Nanobody variants against a plasmid stabilization protein from Rhodospirillales

Target sequence, possibly one domain of the protein: MKQLSAMPRADATRLLDRLEEIALAPEVQHPNVLPLVGTPGSFRVRQGDWRAVFSIEEGDVVVERVAHRREVYR

Starting nanobody (VHH): EVQLVESGGGLVQPGGSLTLSCAASGFDFSFYPMAWYRQAPGKKRELVAGITTLLTTGYMDSVKGRFTISRDNAKNSVYLQMNSLRAEDTAVYYCARKNRRFAGSNDPISSWGQGTLVTVSS

Predicted starting complex, target first:
Amino acid sequence: MKQLSAMPRADATRLLDRLEEIALAPEVQHPNVLPLVGTPGSFRVRQGDWRAVFSIEEGDVVVERVAHRREVYR
Amino acid sequence: EVQLVESGGGLVQPGGSLTLSCAASGFDFSFYPMAWYRQAPGKKRELVAGITTLLTTGYMDSVKGRFTISRDNAKNSVYLQMNSLRAEDTAVYYCARKNRRFAGSNDPISSWGQGTLVTVSS
Repeated sequence: MKQLSAMPRADATRLLDRLEEIALAPEVQHPNVLPLVGTPGSFRVRQGDWRAVFSIEEGDVVVERVAHRREVYR
Repeated sequence: EVQLVESGGGLVQPGGSLTLSCAASGFDFSFYPMAWYRQAPGKKRELVAGITTLLTTGYMDSVKGRFTISRDNAKNSVYLQMNSLRAEDTAVYYCARKNRRFAGSNDPISSWGQGTLVTVSS
């Protein structure tokens, strides 16, 4: 993934692990996970200095975008 | 071809234990999260337990403390240790490979095994 390959590897690994943890327990409230405004079914999460927008489809994570907290990505 | 083969199901009395195994082949096992699902007759399939590639685990509330998921990447296998079994645990248990994907990707959805029956009955 282009956005993930732009991250330091350790940060990418921790982010992916967090997203997988969320997908494996989708009914439980997860810290730092919030619904995305205006997009039903999509969420945002903060993991360290990184933010991701994702959705969950039948227990699978679909990553929509990843950004560093100090950067603007399109 | 992705293959997931479950084993270890059977008939057990309430309070008993079983260990389910899932042998995986046809893909790079260590790069995928794995999960166990179950489906009782007439009910929806439900996520029972999952394990990430970094060995973080998750469980549905009703099995926490009784079930333990684990994986052995050297053997391409995932396991579910089920203790203190109850009648409500009766179901067909499915091993599943969970996908990672980005929006717009052609990655396949989850892959499933054929299931192994667990019956908890006195």

The target site spans helix and strand. Its helical part mixes nonpolar L4, L16, L19, A23 and L24 with acidic D17, E20 and E21. The strands contribute V61, V62 and V63 beside acidic E57, D60 and E64, while M1, A25, E27 and G59 lie in loops. Residues are numbered sequentially along each chain, not by an antibody scheme. All structures and binding outcomes here come from a model, and none is measured. Each candidate is built on, and compared with, the baseline, meaning the best design so far.

1. G58→L adds a side chain in the binder's CDR2. The model cannot place the starting design reliably, so the glycine has no contacts to report. Predicted binding is greatly improved, and this candidate becomes the baseline. L58 rests against target L24, and this nonpolar contact, which glycine has no side chain to make, probably helps settle the binder in one orientation.

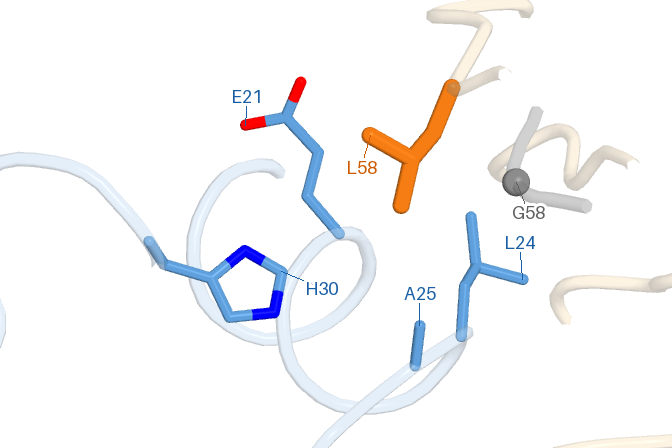
G58→L near target E21, L24, A25 and H30, with the old residue in gray, the new in orange and the target's in blue. Here and below, any dashes link polar atoms that lie close in one sampled model; a bond that most other predictions lack is treated as absent in the text.

2. G50→Q replaces a CDR2 glycine that only grazes target L24. The candidate is far less likely to bind, by the model, and is dropped. It no longer docks in a dependable way. There is probably too little room for glutamine where the binder closes over target L24.

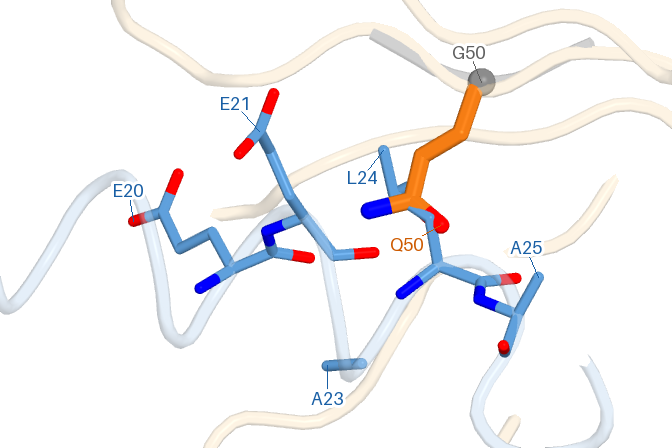
G50→Q overlaid on the baseline's pose, with target E20, E21, A23, L24 and A25.

3. T52→N and T56→Y alter CDR2 together. Both threonines hydrogen-bond to target D17, and T52 also lies against target D17, E20 and E21. Predicted binding is sharply reduced, so the baseline stays. The model finds no convincing arrangement of the complex. Small hydroxyl side chains likely suit the close approach to the aspartate, though either change could be responsible.

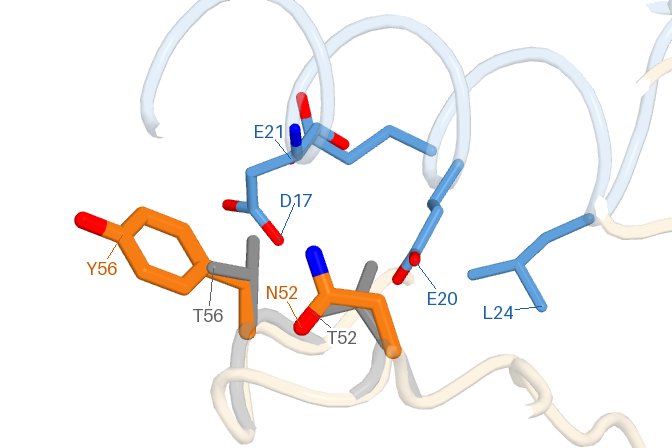
T52→N and T56→Y overlaid on the baseline's pose, with target D17, E20, E21 and L24.

4. R100→V and I109→K both fall in CDR3. R100 lies along target L16, L19, E20 and V61 and forms a salt bridge with E20, while I109 just brushes target D60. The modelled interface improves, and both changes enter the baseline. V100 contacts target L16, L19 and E20, K109 forms a salt bridge with target E58, and binder R101 now leans on target D60. Valine may suit the largely nonpolar patch better than a charged group does, and lysine complements the acidic edge, but their contributions cannot be separated.

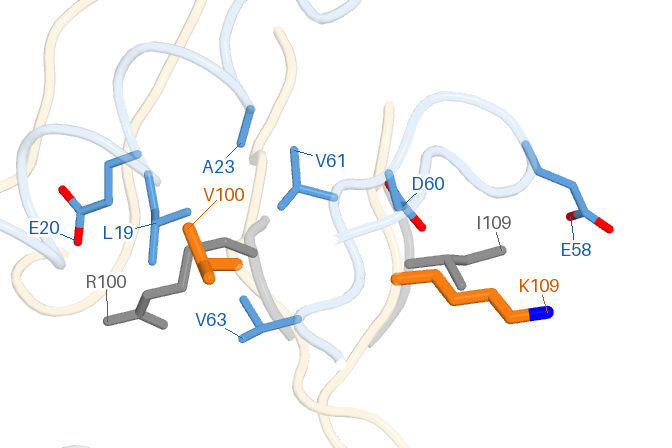
R100→V and I109→K with target L19, E20, E58, D60 and V61.

5. G50→F puts an aromatic ring at the CDR2 glycine that lightly touches target L24. The change is computed to be highly unfavorable and is not kept. As with glutamine, no reliable binding geometry emerges. Since a polar and a nonpolar side chain fare alike, the likely limit is space.

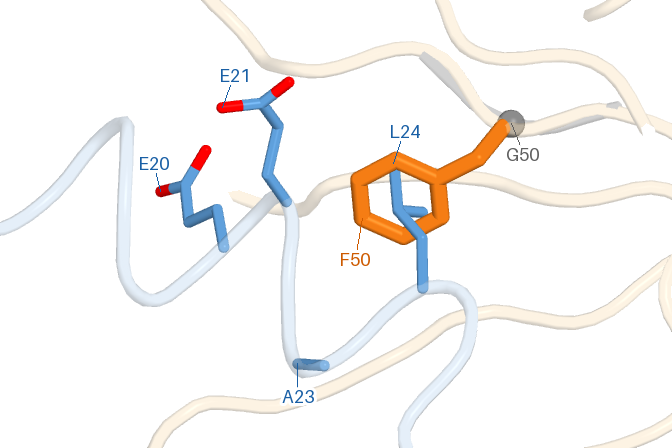
G50→F overlaid on the baseline's pose, beside target E20, E21, A23 and L24.

6. T52→R in CDR2 comes with V100→N in CDR3. T52 hydrogen-bonds to target D17 and sits against E20 and E21; V100 meets target L16, L19 and E20. The modelled interface deteriorates badly, and neither change is kept. R52 forms salt bridges with target D17 and E20, and N100 hydrogen-bonds to the backbone of target L19. However, the hydrogen bonds from the binder's T53 backbone to target E20 and from binder T56 to target D17 disappear. Arginine may push its own loop off the helix despite the matching charge, and asparagine may be too polar for its surroundings.

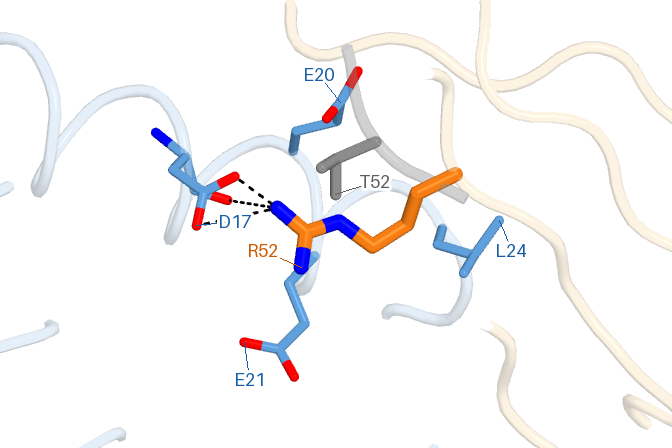
T52→R with target D17, E20, E21 and L24.

7. T52→H alone replaces the CDR2 threonine nestled among target D17, E20 and E21. Predicted binding is greatly reduced, and threonine stays. H52 hydrogen-bonds to the backbone of target D17 and touches E20, but neighboring binder T53 loses its hydrogen bonds and close contact with target E20. The ring appears too bulky to let the rest of CDR2 seat properly.

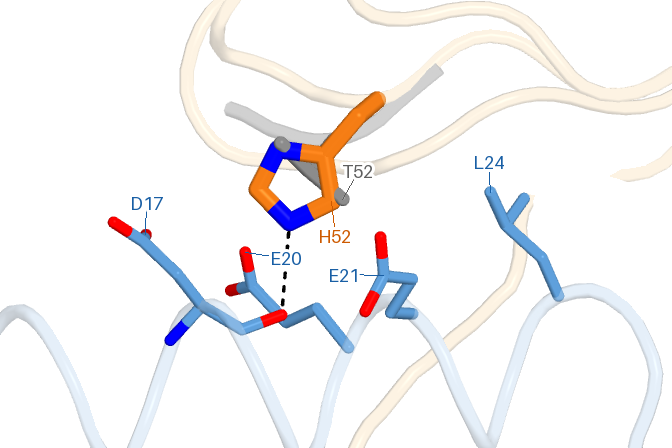
T52→H beside target D17, E20, E21 and L24.

8. N99→P and V100→L change adjacent CDR3 residues. N99 skims target A23 and V61, and V100 contacts target L16, L19 and E20. By the model, this candidate is more likely to bind, and it becomes the baseline. P99 remains marginal, while L100 keeps target L19 and E20 and trades L16 for V61 and V63. Binder F102 picks up target L16 and binder Y37 settles against target E27, although binder K109 loses its salt bridge. Leucine plausibly bridges helix and strand, and proline may stiffen the loop; either could account for the gain.

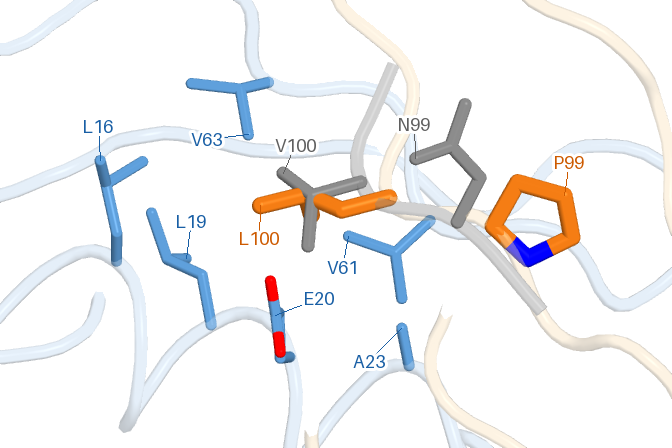
N99→P and V100→L with target L16, L19, E20, A23, V61 and V63.

9. K98→H and F102→V are both in CDR3. K98 lies across target A23 and L24 and hydrogen-bonds to the backbone of G59, while F102 sits among target M1, L4, L16 and V63. The pair is computed to be very unfavorable and is discarded. H98 retains only target L24, V102 makes merely glancing contacts, and binder Y37 loses its hold on target E27. Both replacements probably lack the reach of the originals.

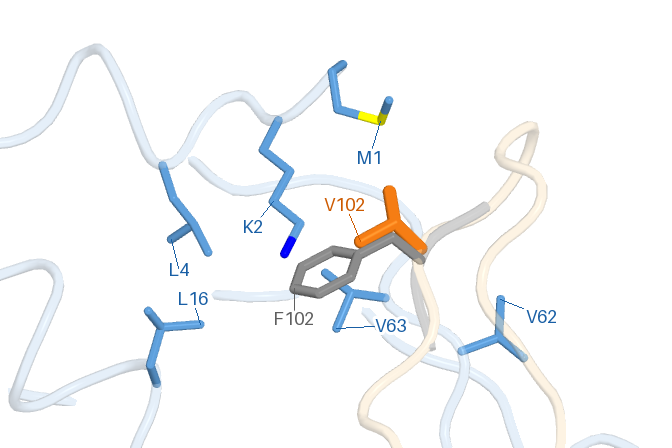
F102→V with target M1, L4, L16, V62 and V63.

10. K98→E and P99→S alter CDR3 where K98 contacts target A23, L24 and the G59 backbone, and P99 grazes target A23 and V61. Predicted binding falls steeply, leaving the baseline in place. E98 still touches target L24 but brings a negative charge close to D60. S99 stays peripheral, and binder Y37 again loses target E27. Charge repulsion is a likely cause, possibly compounded by a looser loop without proline.

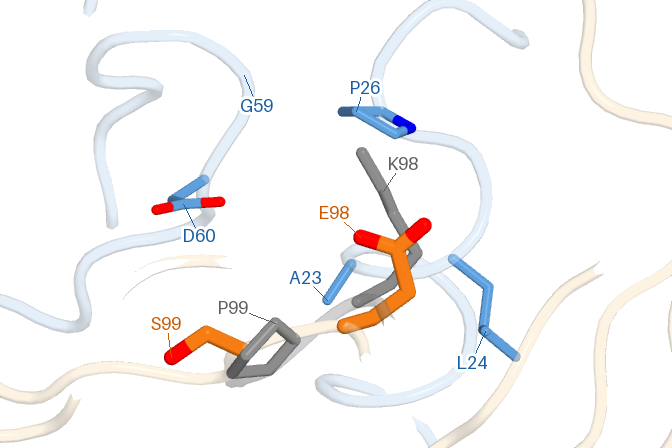
K98→E and P99→S near target A23, L24, G59 and D60.

11. S110→H enlarges a CDR3 residue that hydrogen-bonds to target D60 through both backbone and side chain. Predicted binding is essentially unchanged, and the baseline keeps serine. H110 preserves those bonds and adds contact with target G59 and D60, while binder K98 loses its bond to the target G59 backbone. Histidine seems able to stand in as a hydrogen-bond partner, with gain and loss roughly cancelling.

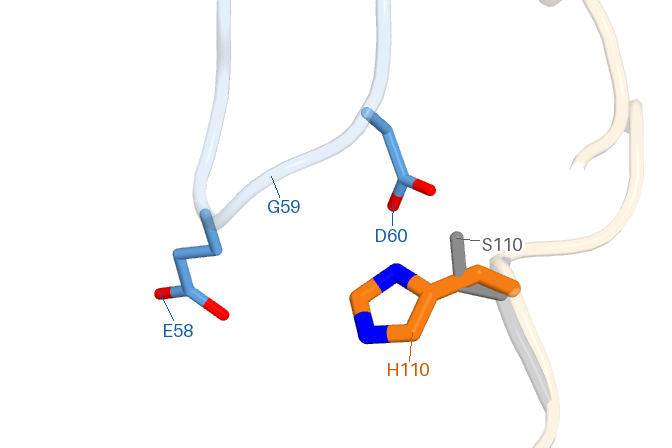
S110→H with target E58, G59 and D60.

12. L100→K and S110→R add positive charge to CDR3. L100 sits against target L19, E20, V61 and V63, and S110 hydrogen-bonds to target D60. The model makes this candidate much less likely to bind, so it is set aside. K100 forms a salt bridge with target E20 but gives up the nonpolar contacts, and R110 finds no lasting partner. Binder Y37 also loses its hydrogen bonds to target L24 and E27. Complementing the site's overall charge apparently cannot replace local fit.

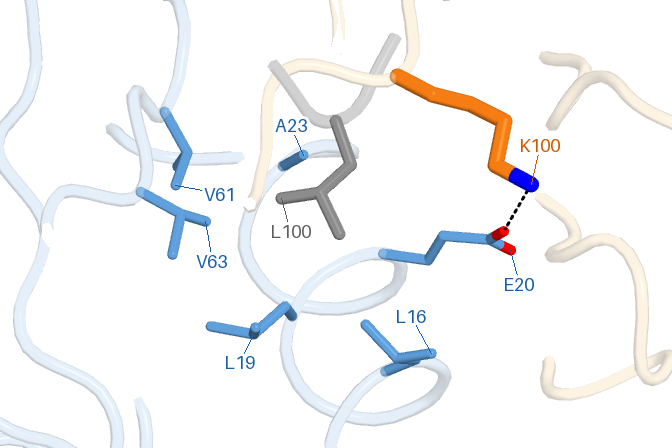
L100→K with target L16, L19, E20, V61 and V63.

13. P99→L and L100→N change CDR3 where proline brushes target A23 and V61 and leucine spans target L19, E20, V61 and V63. The modelled interface deteriorates markedly, and the baseline stands. L99 adds no firm contact, and N100 keeps only target L19 and V61. Binder K98 loses target A23, and binder Y37 loses target E27. An amide is probably a poor match for the nonpolar patch, though removing proline may also matter.

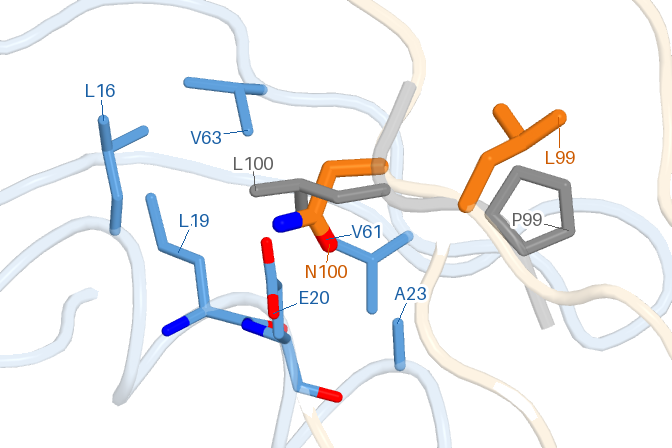
P99→L and L100→N beside target L19, E20, A23, V61 and V63.

14. I51→N in CDR2 accompanies L100→T in CDR3. I51 scarcely reaches target L24, whereas L100 covers the patch around target L19, V61 and V63. Together they are computed to be strongly unfavorable, and neither is retained. N51 remains marginal, T100 only skims the patch, and binder P33 and Y37 lose contact with target L24 and E27, respectively. Threonine may be too polar here, while I51 may support the nanobody's own fold.

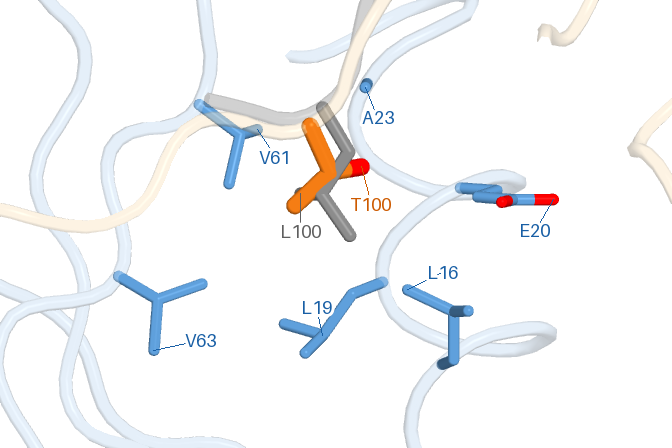
L100→T with target L19, E20, A23, V61 and V63.

15. L100→I and S110→D replace the CDR3 leucine that meets target L19, E20, V61 and V63 and the serine bonded to target D60. Predicted binding is reduced, and the baseline holds. I100 keeps target L19 and E20 but not the strand valines. D110 loses the hydrogen bonds and sets its carboxylate near target D60. Repulsion between the acids is a plausible cause, although isoleucine's different shape may contribute.

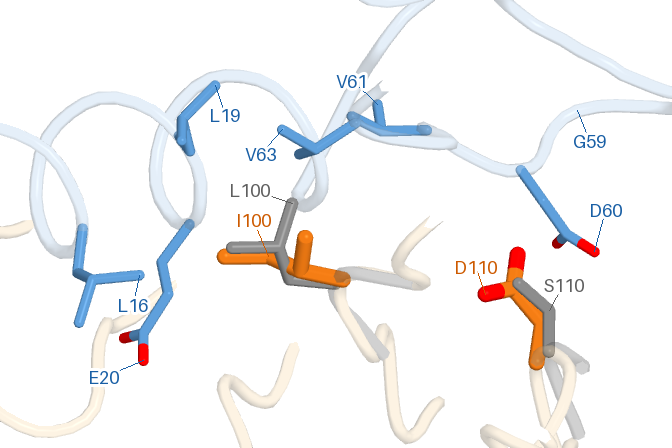
L100→I and S110→D with target L19, E20, D60, V61 and V63.

16. F102→M removes the CDR3 ring that lies among target M1, L4, L16 and V63. The candidate is about as likely to bind as the baseline, by the model, and phenylalanine stays. M102 contacts only target L4 and V63. A flexible nonpolar chain that reaches these residues appears to be enough.

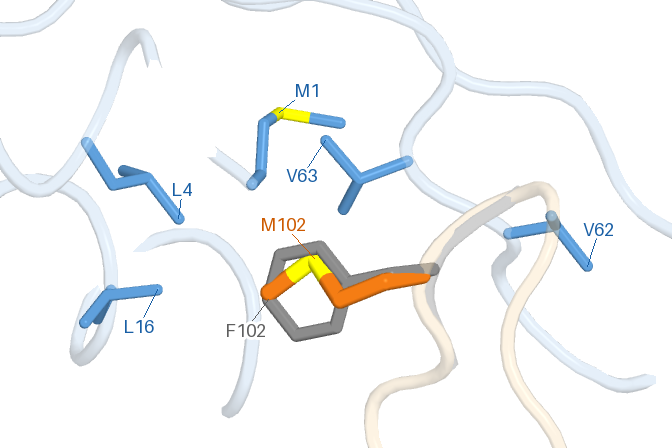
F102→M among target M1, L4, L16, V62 and V63.

17. L100→V and A103→R are made in CDR3. L100 touches target L19, E20, V61 and V63; A103 rests on target E64 and shares a backbone hydrogen bond with V63. The combination is computed to be roughly neutral and is not carried forward. V100 keeps only target L19 and E20. R103 preserves the backbone bond, lies against target V62 and E64, and forms salt bridges with E57 and E64. These may offset valine's shorter reach, or both changes may simply matter little.

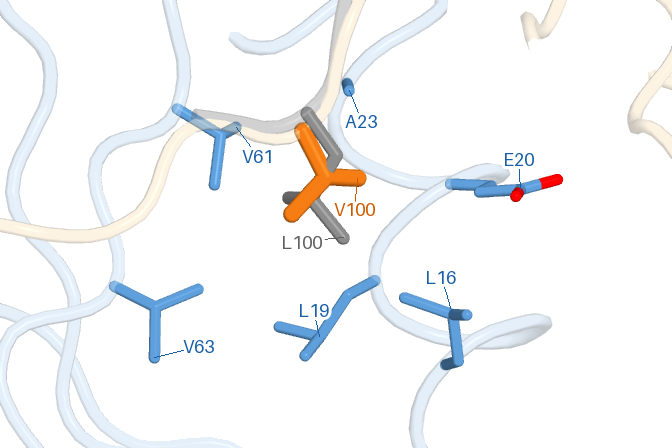
L100→V with target L16, L19, E20, V61 and V63.

18. F102→L again replaces the CDR3 ring in contact with target M1, L4, L16 and V63. Predicted binding stays about level, and the baseline is retained. L102 keeps target M1, L4 and V63. Together with the methionine result, this suggests that nonpolar reach matters more here than aromaticity or contact with target L16.

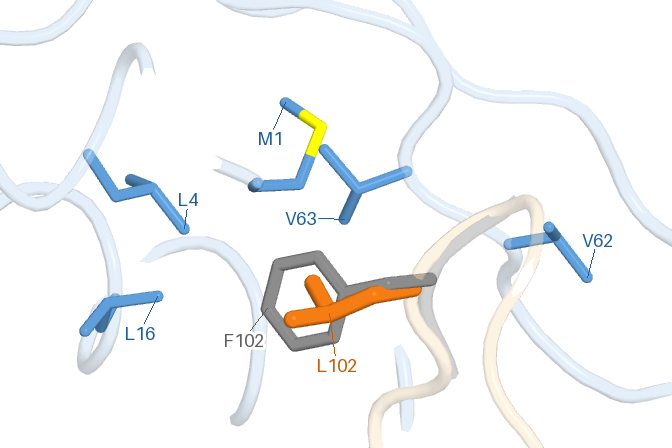
F102→L among target M1, L4, L16, V62 and V63.

19. M34→I in CDR1 is paired with S110→I in CDR3. M34 has only faint contact with target L24, and S110 hydrogen-bonds to target D60. The modelled interface deteriorates severely, and both changes are dropped. I34 remains peripheral, I110 merely grazes target D60, and binder Y37 loses its hydrogen bonds to target L24 and E27. Isoleucine's side chain cannot hydrogen-bond to the aspartate, which may explain part of the loss. The contacts do not show whether the CDR1 change adds to it.

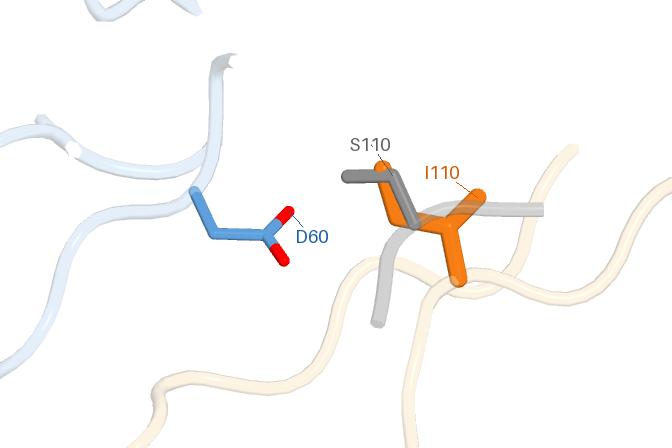
S110→I beside target D60.

The best design is candidate 8, which carries G58→L, N99→P, R100→L and I109→K relative to the start. Its predicted binding is greatly improved over the starting design, and its interface is modelled with confidence.

Final sequence: EVQLVESGGGLVQPGGSLTLSCAASGFDFSFYPMAWYRQAPGKKRELVAGITTLLTTLYMDSVKGRFTISRDNAKNSVYLQMNSLRAEDTAVYYCARKPLRFAGSNDPKSSWGQGTLVTVSS

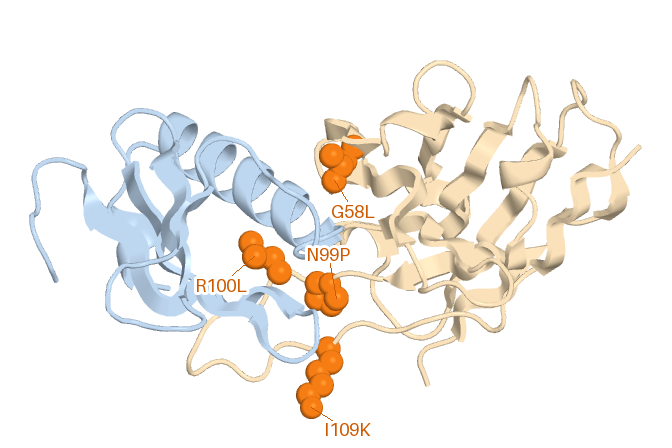
The whole final complex, with the target in pale blue, the binder in pale orange and the side chains that differ from the start as orange spheres.

Against this target, the predictions favor a binder that covers the nonpolar patches and meets the surrounding acids with well-placed polar groups. Leucine at binder position 58, against target L24, is the only gain traced to a single change. Binder P33 and K98 also contact that leucine, while framework Y37 hydrogen-bonds to its backbone and to target E27. In CDR2, small hydroxyl residues suit the acidic helix: T52 and T56 bond to target D17, and T53 to target E20.

In CDR3, the predictions favor a nonpolar residue such as leucine or valine at 100, although that position is never changed alone. Position 102 accepts phenylalanine, methionine or leucine. Binder R101 and A103 pair backbone to backbone with the target strand at V61 and V63, and R101 forms a salt bridge with target D60. Serine or histidine at binder 110 supplies hydrogen bonds to the same aspartate. Binder P99 and K109 belong to the best design, but their individual value is unresolved.

The clearest things to avoid are bulky side chains at binder positions 50 and 52. Paired changes also argue against acids at 98 or 110 near target D60, polar or charged residues at 100, a short side chain at 102, and arginine or isoleucine at 110. In these models, a new salt bridge does not rescue a design that loses close nonpolar fit or its neighboring hydrogen bonds.